Minibinder design against a Rubrobacteraceae DUF2786 domain-containing protein

Target sequence: MSTQHGENNRSIDRDRLLKRMSDARESGDGKQVQGALEEAKRWLSDNHVGDNSVRDAQFRLLRAFPPLR

Starting binder, 92 residues: SEAKRLIKEAIRLLESEGLKSKEVLEEALNLLEKARELMEDEVIKFFIEILENEIQNLQKIVNGDDPDEEDIETISEQIKFIIERLKSLINQ

Here is the predicted structure of the unmutated complex.
Amino acid sequence: MSTQHGENNRSIDRDRLLKRMSDARESGDGKQVQGALEEAKRWLSDNHVGDNSVRDAQFRLLRAFPPLR
Amino acid sequence: SEAKRLIKEAIRLLESEGLKSKEVLEEALNLLEKARELMEDEVIKFFIEILENEIQNLQKIVNGDDPDEEDIETISEQIKFIIERLKSLINQ
Repeated sequence: MSTQHGENNRSIDRDRLLKRMSDARESGDGKQVQGALEEAKRWLSDNHVGDNSVRDAQFRLLRAFPPLR
Repeated sequence: SEAKRLIKEAIRLLESEGLKSKEVLEEALNLLEKARELMEDEVIKFFIEILENEIQNLQKIVNGDDPDEEDIETISEQIKFIIERLKSLINQ
């Protein structure tokens, strides 16, 4: 019924976050980058070390952009 | 400021000892949590939080039964990058 595929919803949310981070990186917009970094921070806090793809994307964003103002 | 002193001390611990020491990671994390509570600069606080997350991830790997060398290296590189960003921010 409504939540019988909770693992699928988590995977869909991860894929959405990865796309958000990629879009932010391509846009170069500071607010989009900040929002994506905030979401990645929450994701990694909630899902610990088990997802290298999100951690790698976060690192790529941090290296690509100067410190937030 | 006390927040900057705590950040510098945490960085010193992380750089002087191996990132595989359970005690070093715990102490650095405690220092960073206290620094974040005292810090007023939102950019510095954001990077403190990122560093805290990476230390917590490394703790789980170091305390785990079968540490993955690629994960350790990846997280260590991220920690080093964040440390350099924090050094730059707190010195200016």

The site is a largely helical face of the target, which the starting binder covers with its helices 3 and 4. Target L37, F59, L62 and P67 offer nonpolar surface, bordered by charged E38, K41, R55, R63 and R69. All structures and binding effects described here come from computation, and none has been measured. Substitutions are always in the binder, and each variant is built on and compared with the current lead, the best design up to that point.

Variant 1. F47Y is predicted to boost binding. The helix 3 ring rests against target L62 and P67 with or without the added hydroxyl, which finds no hydrogen-bond partner on the target. Elsewhere, binder N53 gains a hydrogen bond to the backbone of target K41, and binder K60 leaves target H48. The local contacts do not explain the gain. Y47 is carried forward.

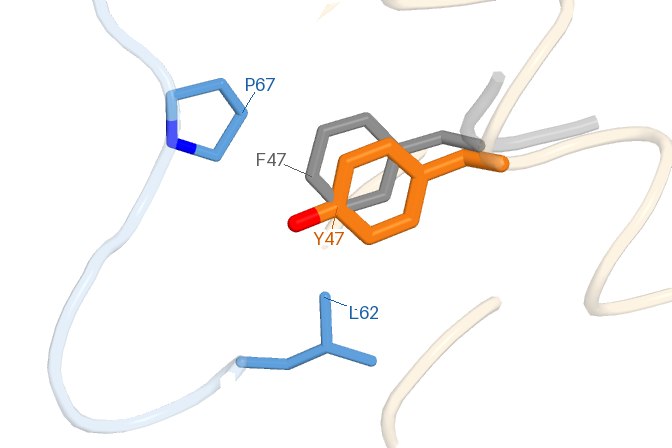
F47Y beside target L62 and P67, with the old side chain in gray, the new one in orange and target residues in blue. The close-ups each come from a single predicted structure, whose polar contacts are dashed; the description keeps to bonds found in a majority of the models.

Variant 2. L89Y is computed to be unfavorable. Both side chains touch target P67 from helix 4, but the backbone hydrogen bond from position 89 to target R69 disappears. The bulkier ring may shift the helix end away from this target loop. L89 stays.

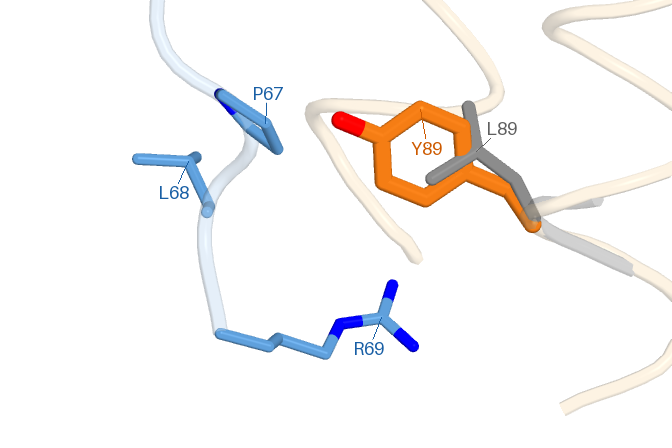
L89Y near target P67, L68 and R69, with the old binder overlaid on the new pose.

Variant 3. E49D leaves predicted binding about the same. The shorter acid on helix 3 keeps the salt bridge to target K41 but no longer lies along its side chain, and binder N53 loses its bond to that residue's backbone. Either acid appears adequate, and the current lead retains E49.

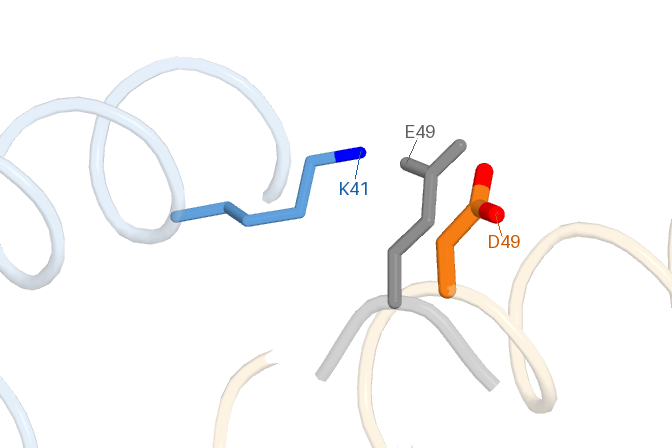
E49D next to target K41.

Variant 4. P67N makes no appreciable computed difference. This binder loop position has no persistent contact with the target as either proline or asparagine, which probably explains its tolerance. The substitution is not kept.

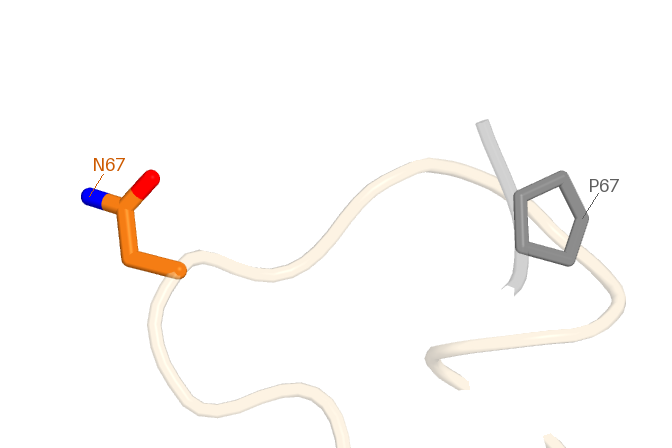
P67N with the old binder overlaid on the new pose and no target residue near enough to draw.

Variant 5. Q78H is computed to be favorable. The glutamine on helix 4 hydrogen-bonds to target R55 and D56 and lies against R55 and F59. Histidine gives up the bonds and keeps the packing. A flat ring may fit the arginine and phenylalanine well enough to outweigh exposed hydrogen bonds, for which water competes. H78 joins the current lead.

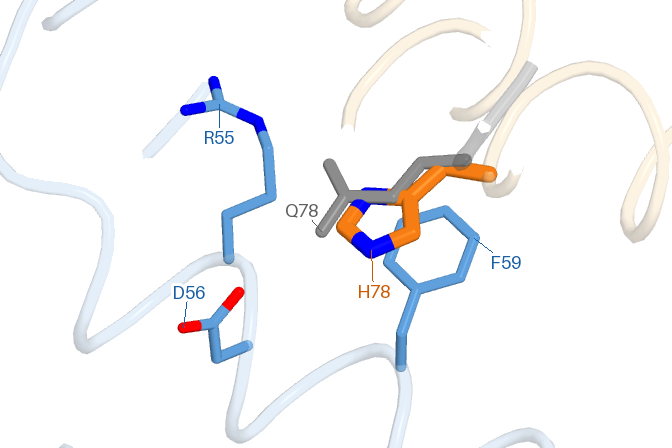
Q78H among target R55, D56 and F59.

Variant 6. F46L+D71R is predicted to boost binding. On helix 3, leucine keeps the phenylalanine's contacts with target E38 and K41 but loses L37. On helix 4, the aspartate's hydrogen bond to target N52 gives way to an arginine that only grazes target G50. Binder I50 now reaches target Q58, binder N53 bonds to target S45, and binder R85 bonds to the backbone of target F65. The benefit may come from this wider settling and cannot be assigned to either substitution. Both are carried forward.

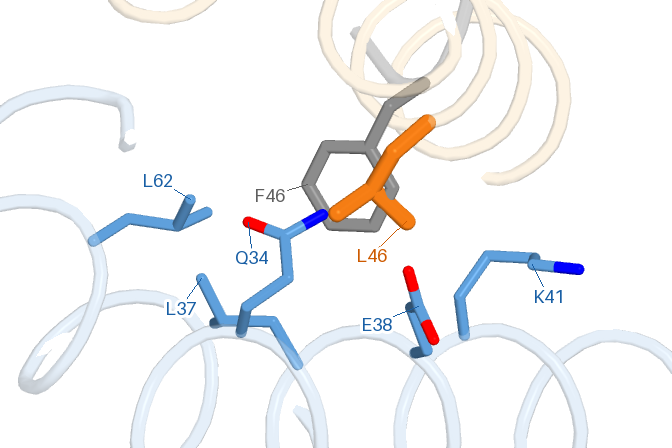
F46L with target Q34, L37, E38, K41 and L62.

Variant 7. For L46F+R85E, the prediction is diminished binding. The restored phenylalanine regains target L37. Glutamate on helix 4, however, loses the arginine's hydrogen bonds to the backbone of target L62 and F65 and its contact with P67, and binder L89 and Q92 also lose contacts with that loop. An acid cannot donate hydrogen bonds to backbone carbonyls, so R85E is the likelier cause, although the pair does not isolate it. Neither is kept.

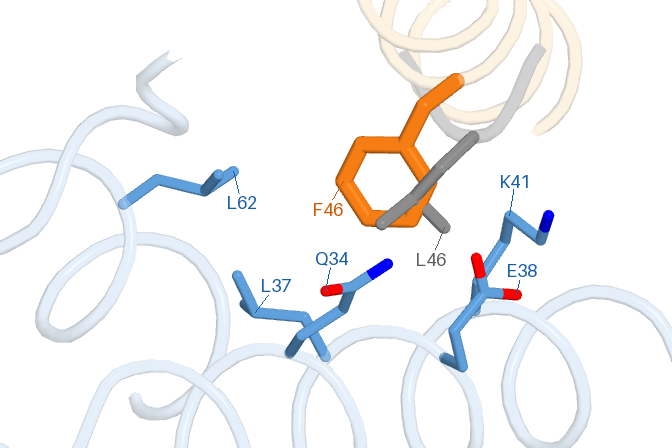
L46F with target Q34, L37, E38, K41 and L62.

Variant 8. N57Y+F81L is computed to be favorable. Where the helix 3 asparagine touches only target V49, tyrosine spreads across V49, G50, N52 and R55 and hydrogen-bonds to N52. Binder R71 also settles against target N52 and forms a salt bridge with D56. Leucine on helix 4 keeps the phenylalanine's partners, target F59, L62 and R63, though several other binder residues lose touch with F59. The broader tyrosine footprint is a plausible source of the gain, but the effects are not separated. Both enter the current lead.

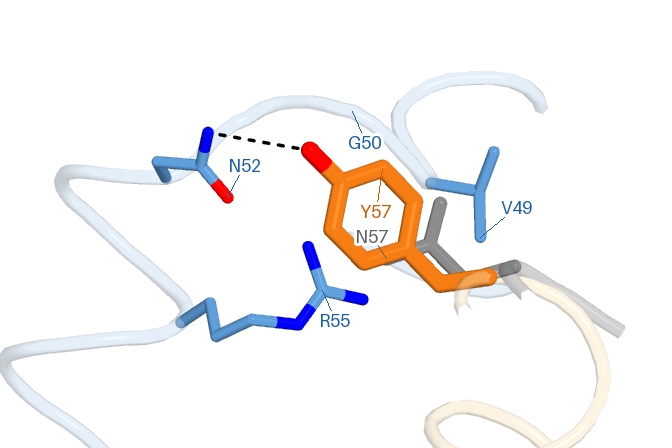
N57Y beside target V49, G50, N52 and R55.

Variant 9. Y47L+I50Q is predicted to diminish binding sharply. In the current lead, Y47 covers target L62 and P67, while I50, a turn along helix 3, sits against target K41, Q58 and L62. The variant cannot be placed reliably on the target, so its contacts are unknown. Removing a ring and adding a polar amide probably undermines the hydrophobic center of the interface. Both are dropped.

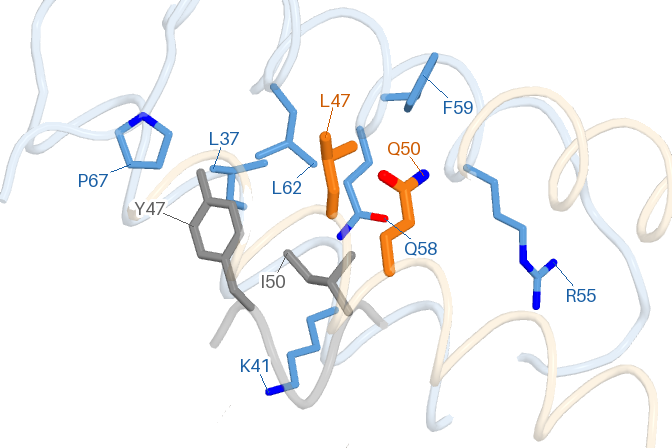
Y47L+I50Q with target residues including K41, Q58, L62 and P67.

Variant 10. L81E comes out as unfavorable in the computation. Glutamate forms a salt bridge with target R63 but gives up the leucine's packing against F59, L62 and R63, and binder R85 loses its bond to the backbone of target R63. An exposed ion pair seems a poor exchange for covering this nonpolar patch. L81 stays.

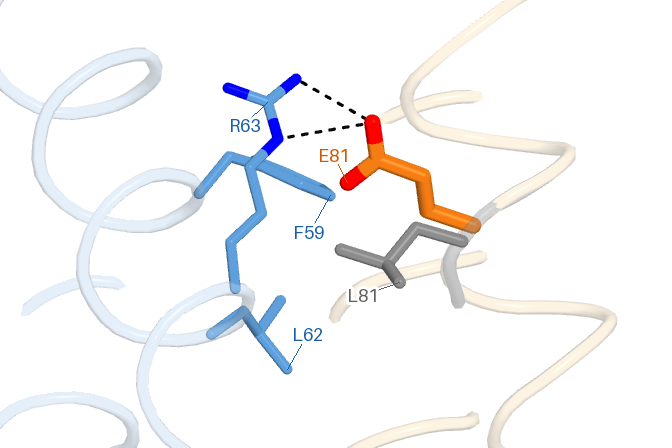
L81E facing target F59, L62 and R63.

Variant 11. Y47V+K60E is computed to be strongly unfavorable. Valine loses the tyrosine's hold on target L62 and P67 and merely brushes L68. Glutamate, farther along helix 3, keeps only a trace of the lysine's contact with target V49, and binder Y57 loses its bond to target N52. As in variant 9, a large drop accompanies loss of the ring at 47, though again with a second substitution present. The current lead stands.

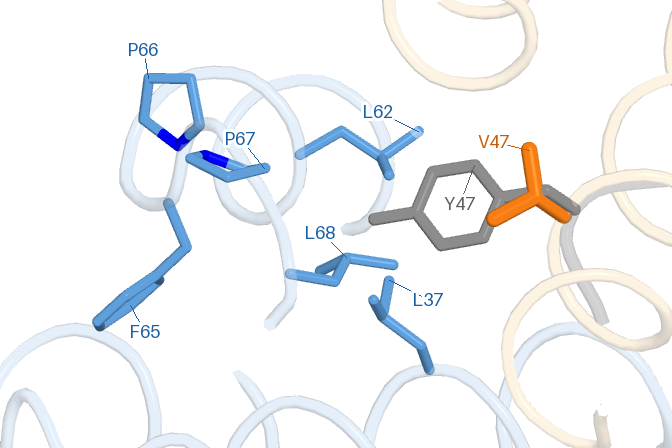
Y47V near target L62 and loop residues F65, P66, P67 and L68.

Variant 12. D41K+Y57L is predicted to diminish binding. Reversing the charge at binder loop position 41 removes a salt bridge to target R69. Leucine at 57 still touches target G50 and R55 but loses V49 and the hydrogen bond to N52, while binder R71 lets go of target N52 and D56. Either change could account for the result, and neither is kept.

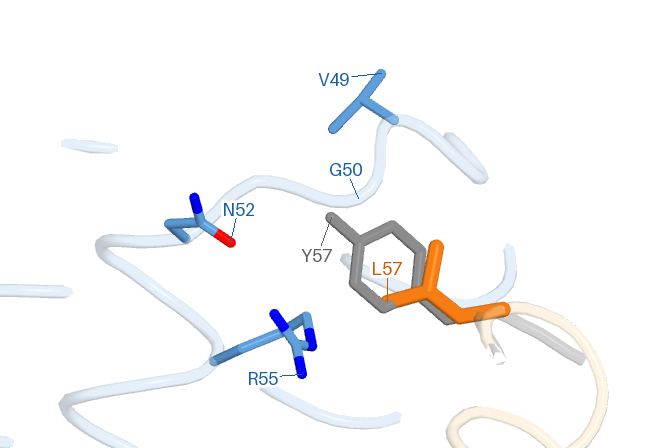
Y57L beside target V49, G50, N52 and R55.

Variant 13. With Y57F, computed binding is diminished. The ring still meets target V49, G50 and R55, but without the hydroxyl it loses N52, and binder R71 again parts from target N52 and D56. This single substitution isolates the hydroxyl, which seems to organize a small polar network as well as making its own bond. Y57 stays.

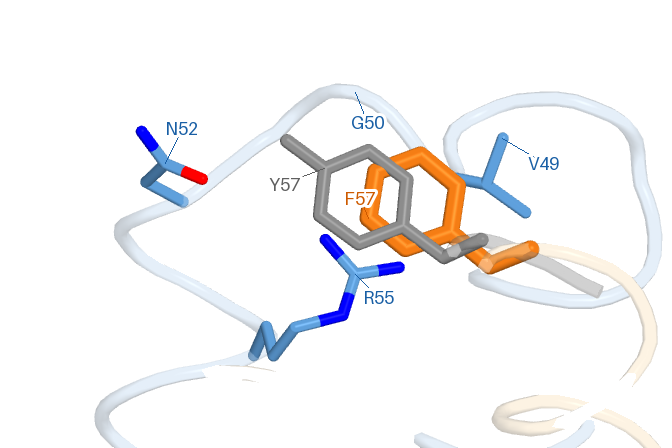
Y57F beside target V49, G50, N52 and R55.

Variant 14. A steep loss of binding is predicted for I50A+E77Q, and no dependable bound arrangement emerges. In the current lead, E77 on helix 4 only skims target F59, whereas I50 fills the space by target K41, Q58 and L62. A cavity left by alanine is therefore the more likely explanation, though I50A is not tested alone. Both are dropped.

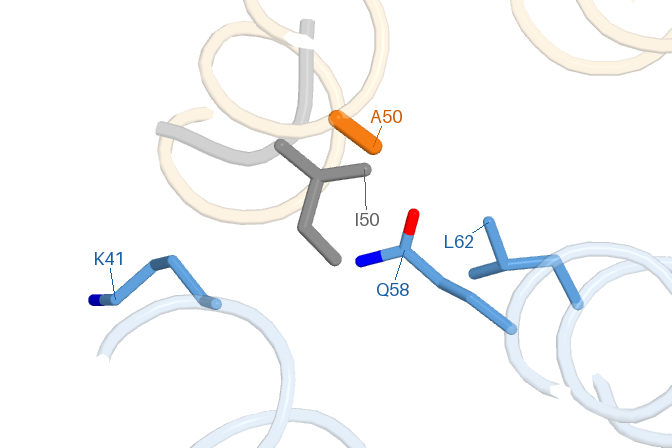
I50A with target K41, Q58 and L62.

Variant 15. R85A is computed to be unfavorable. Alanine still touches target P67 but loses P66 and the arginine's hydrogen bonds to the backbone of target L62 and R63. The salt bridge from binder R71 to target D56 also goes. Consistent with variant 7, a long hydrogen-bond donor appears to suit the carbonyls at the end of this target helix. R85 stays.

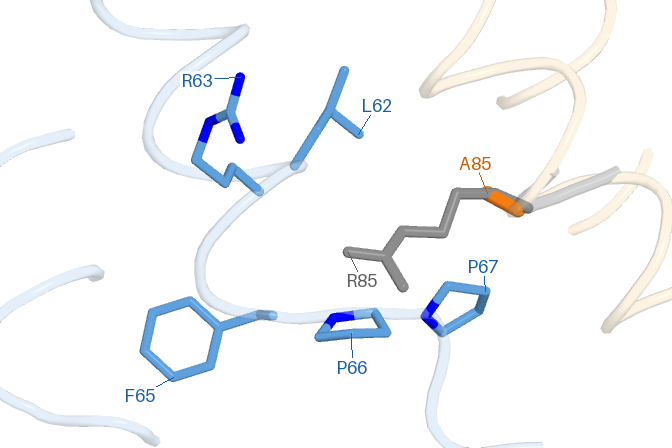
R85A near target L62, R63, F65, P66 and P67.

Variant 16. L46Q+Y57V is predicted to diminish binding. In the current lead, L46 lies against target L37, E38 and K41, and glutamine trades all of this for a hydrogen bond to E38. Valine at 57 keeps only a faint contact with target R55, and binder R71 loses target N52 and D56. Binder E49 also ends up near the like charge of target E38. Lost packing at both positions may contribute, and neither substitution is kept.

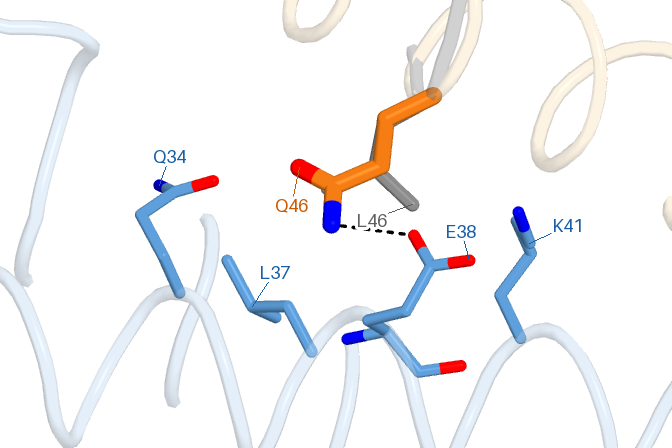
L46Q with target Q34, L37, E38 and K41.

Variant 17. L46Q+H78L is computed to be highly unfavorable. Glutamine again loses the leucine's packing, this time bonding to the backbone of target Q34. Leucine at 78 keeps target F59 but loses R55. Binder I50 comes away from target Q58 and L62, and binder E49 again approaches target E38. The large drop may reflect loosening of the central contacts, but it cannot be divided between the substitutions. Both are dropped.

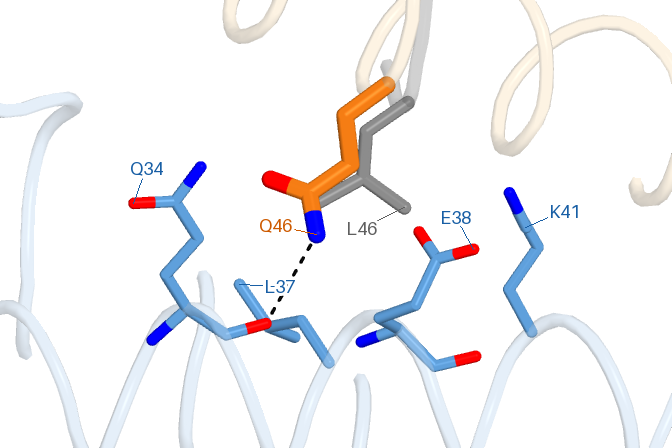
L46Q, in the variant that also carries H78L, with target Q34, L37, E38 and K41.

The best design overall is variant 8, which carries F46L+F47Y+N57Y+D71R+Q78H+F81L. Its interface is modelled with confidence, and it is predicted to bind far better than the starting design.

Final sequence: SEAKRLIKEAIRLLESEGLKSKEVLEEALNLLEKARELMEDEVIKLYIEILENEIQYLQKIVNGDDPDEERIETISEHIKLIIERLKSLINQ

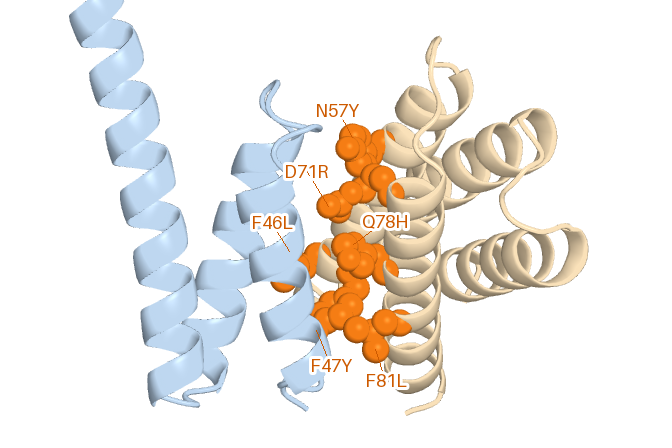
The final complex, with the target in pale blue, the binder in pale orange and side chains that differ from the start as orange spheres.

The predictions favor a binder with a nonpolar center over target L62: an aromatic ring at 47, preferably tyrosine, reaching target P67, a bulky hydrophobe such as isoleucine at 50, and leucine at 81 against target F59. Leucine at 46 and histidine at 78 extend this packing to target K41 and R55. The support for positions 46 and 50, and for needing a ring at 47, comes from paired substitutions and is less certain.

Around that center, the predictions favor tyrosine at 57 to bond with target N52, arginine at 85 to meet the target backbone near L62, and leucine over tyrosine at 89. The best design also pairs binder R71 with target D56, and acids at 41 and 49 with target R69 and K41, respectively. They argue against shrinking the central side chains, removing the hydroxyl at 57 or the arginine at 85, and exchanging nonpolar packing at 46 or 81 for an exposed polar bond.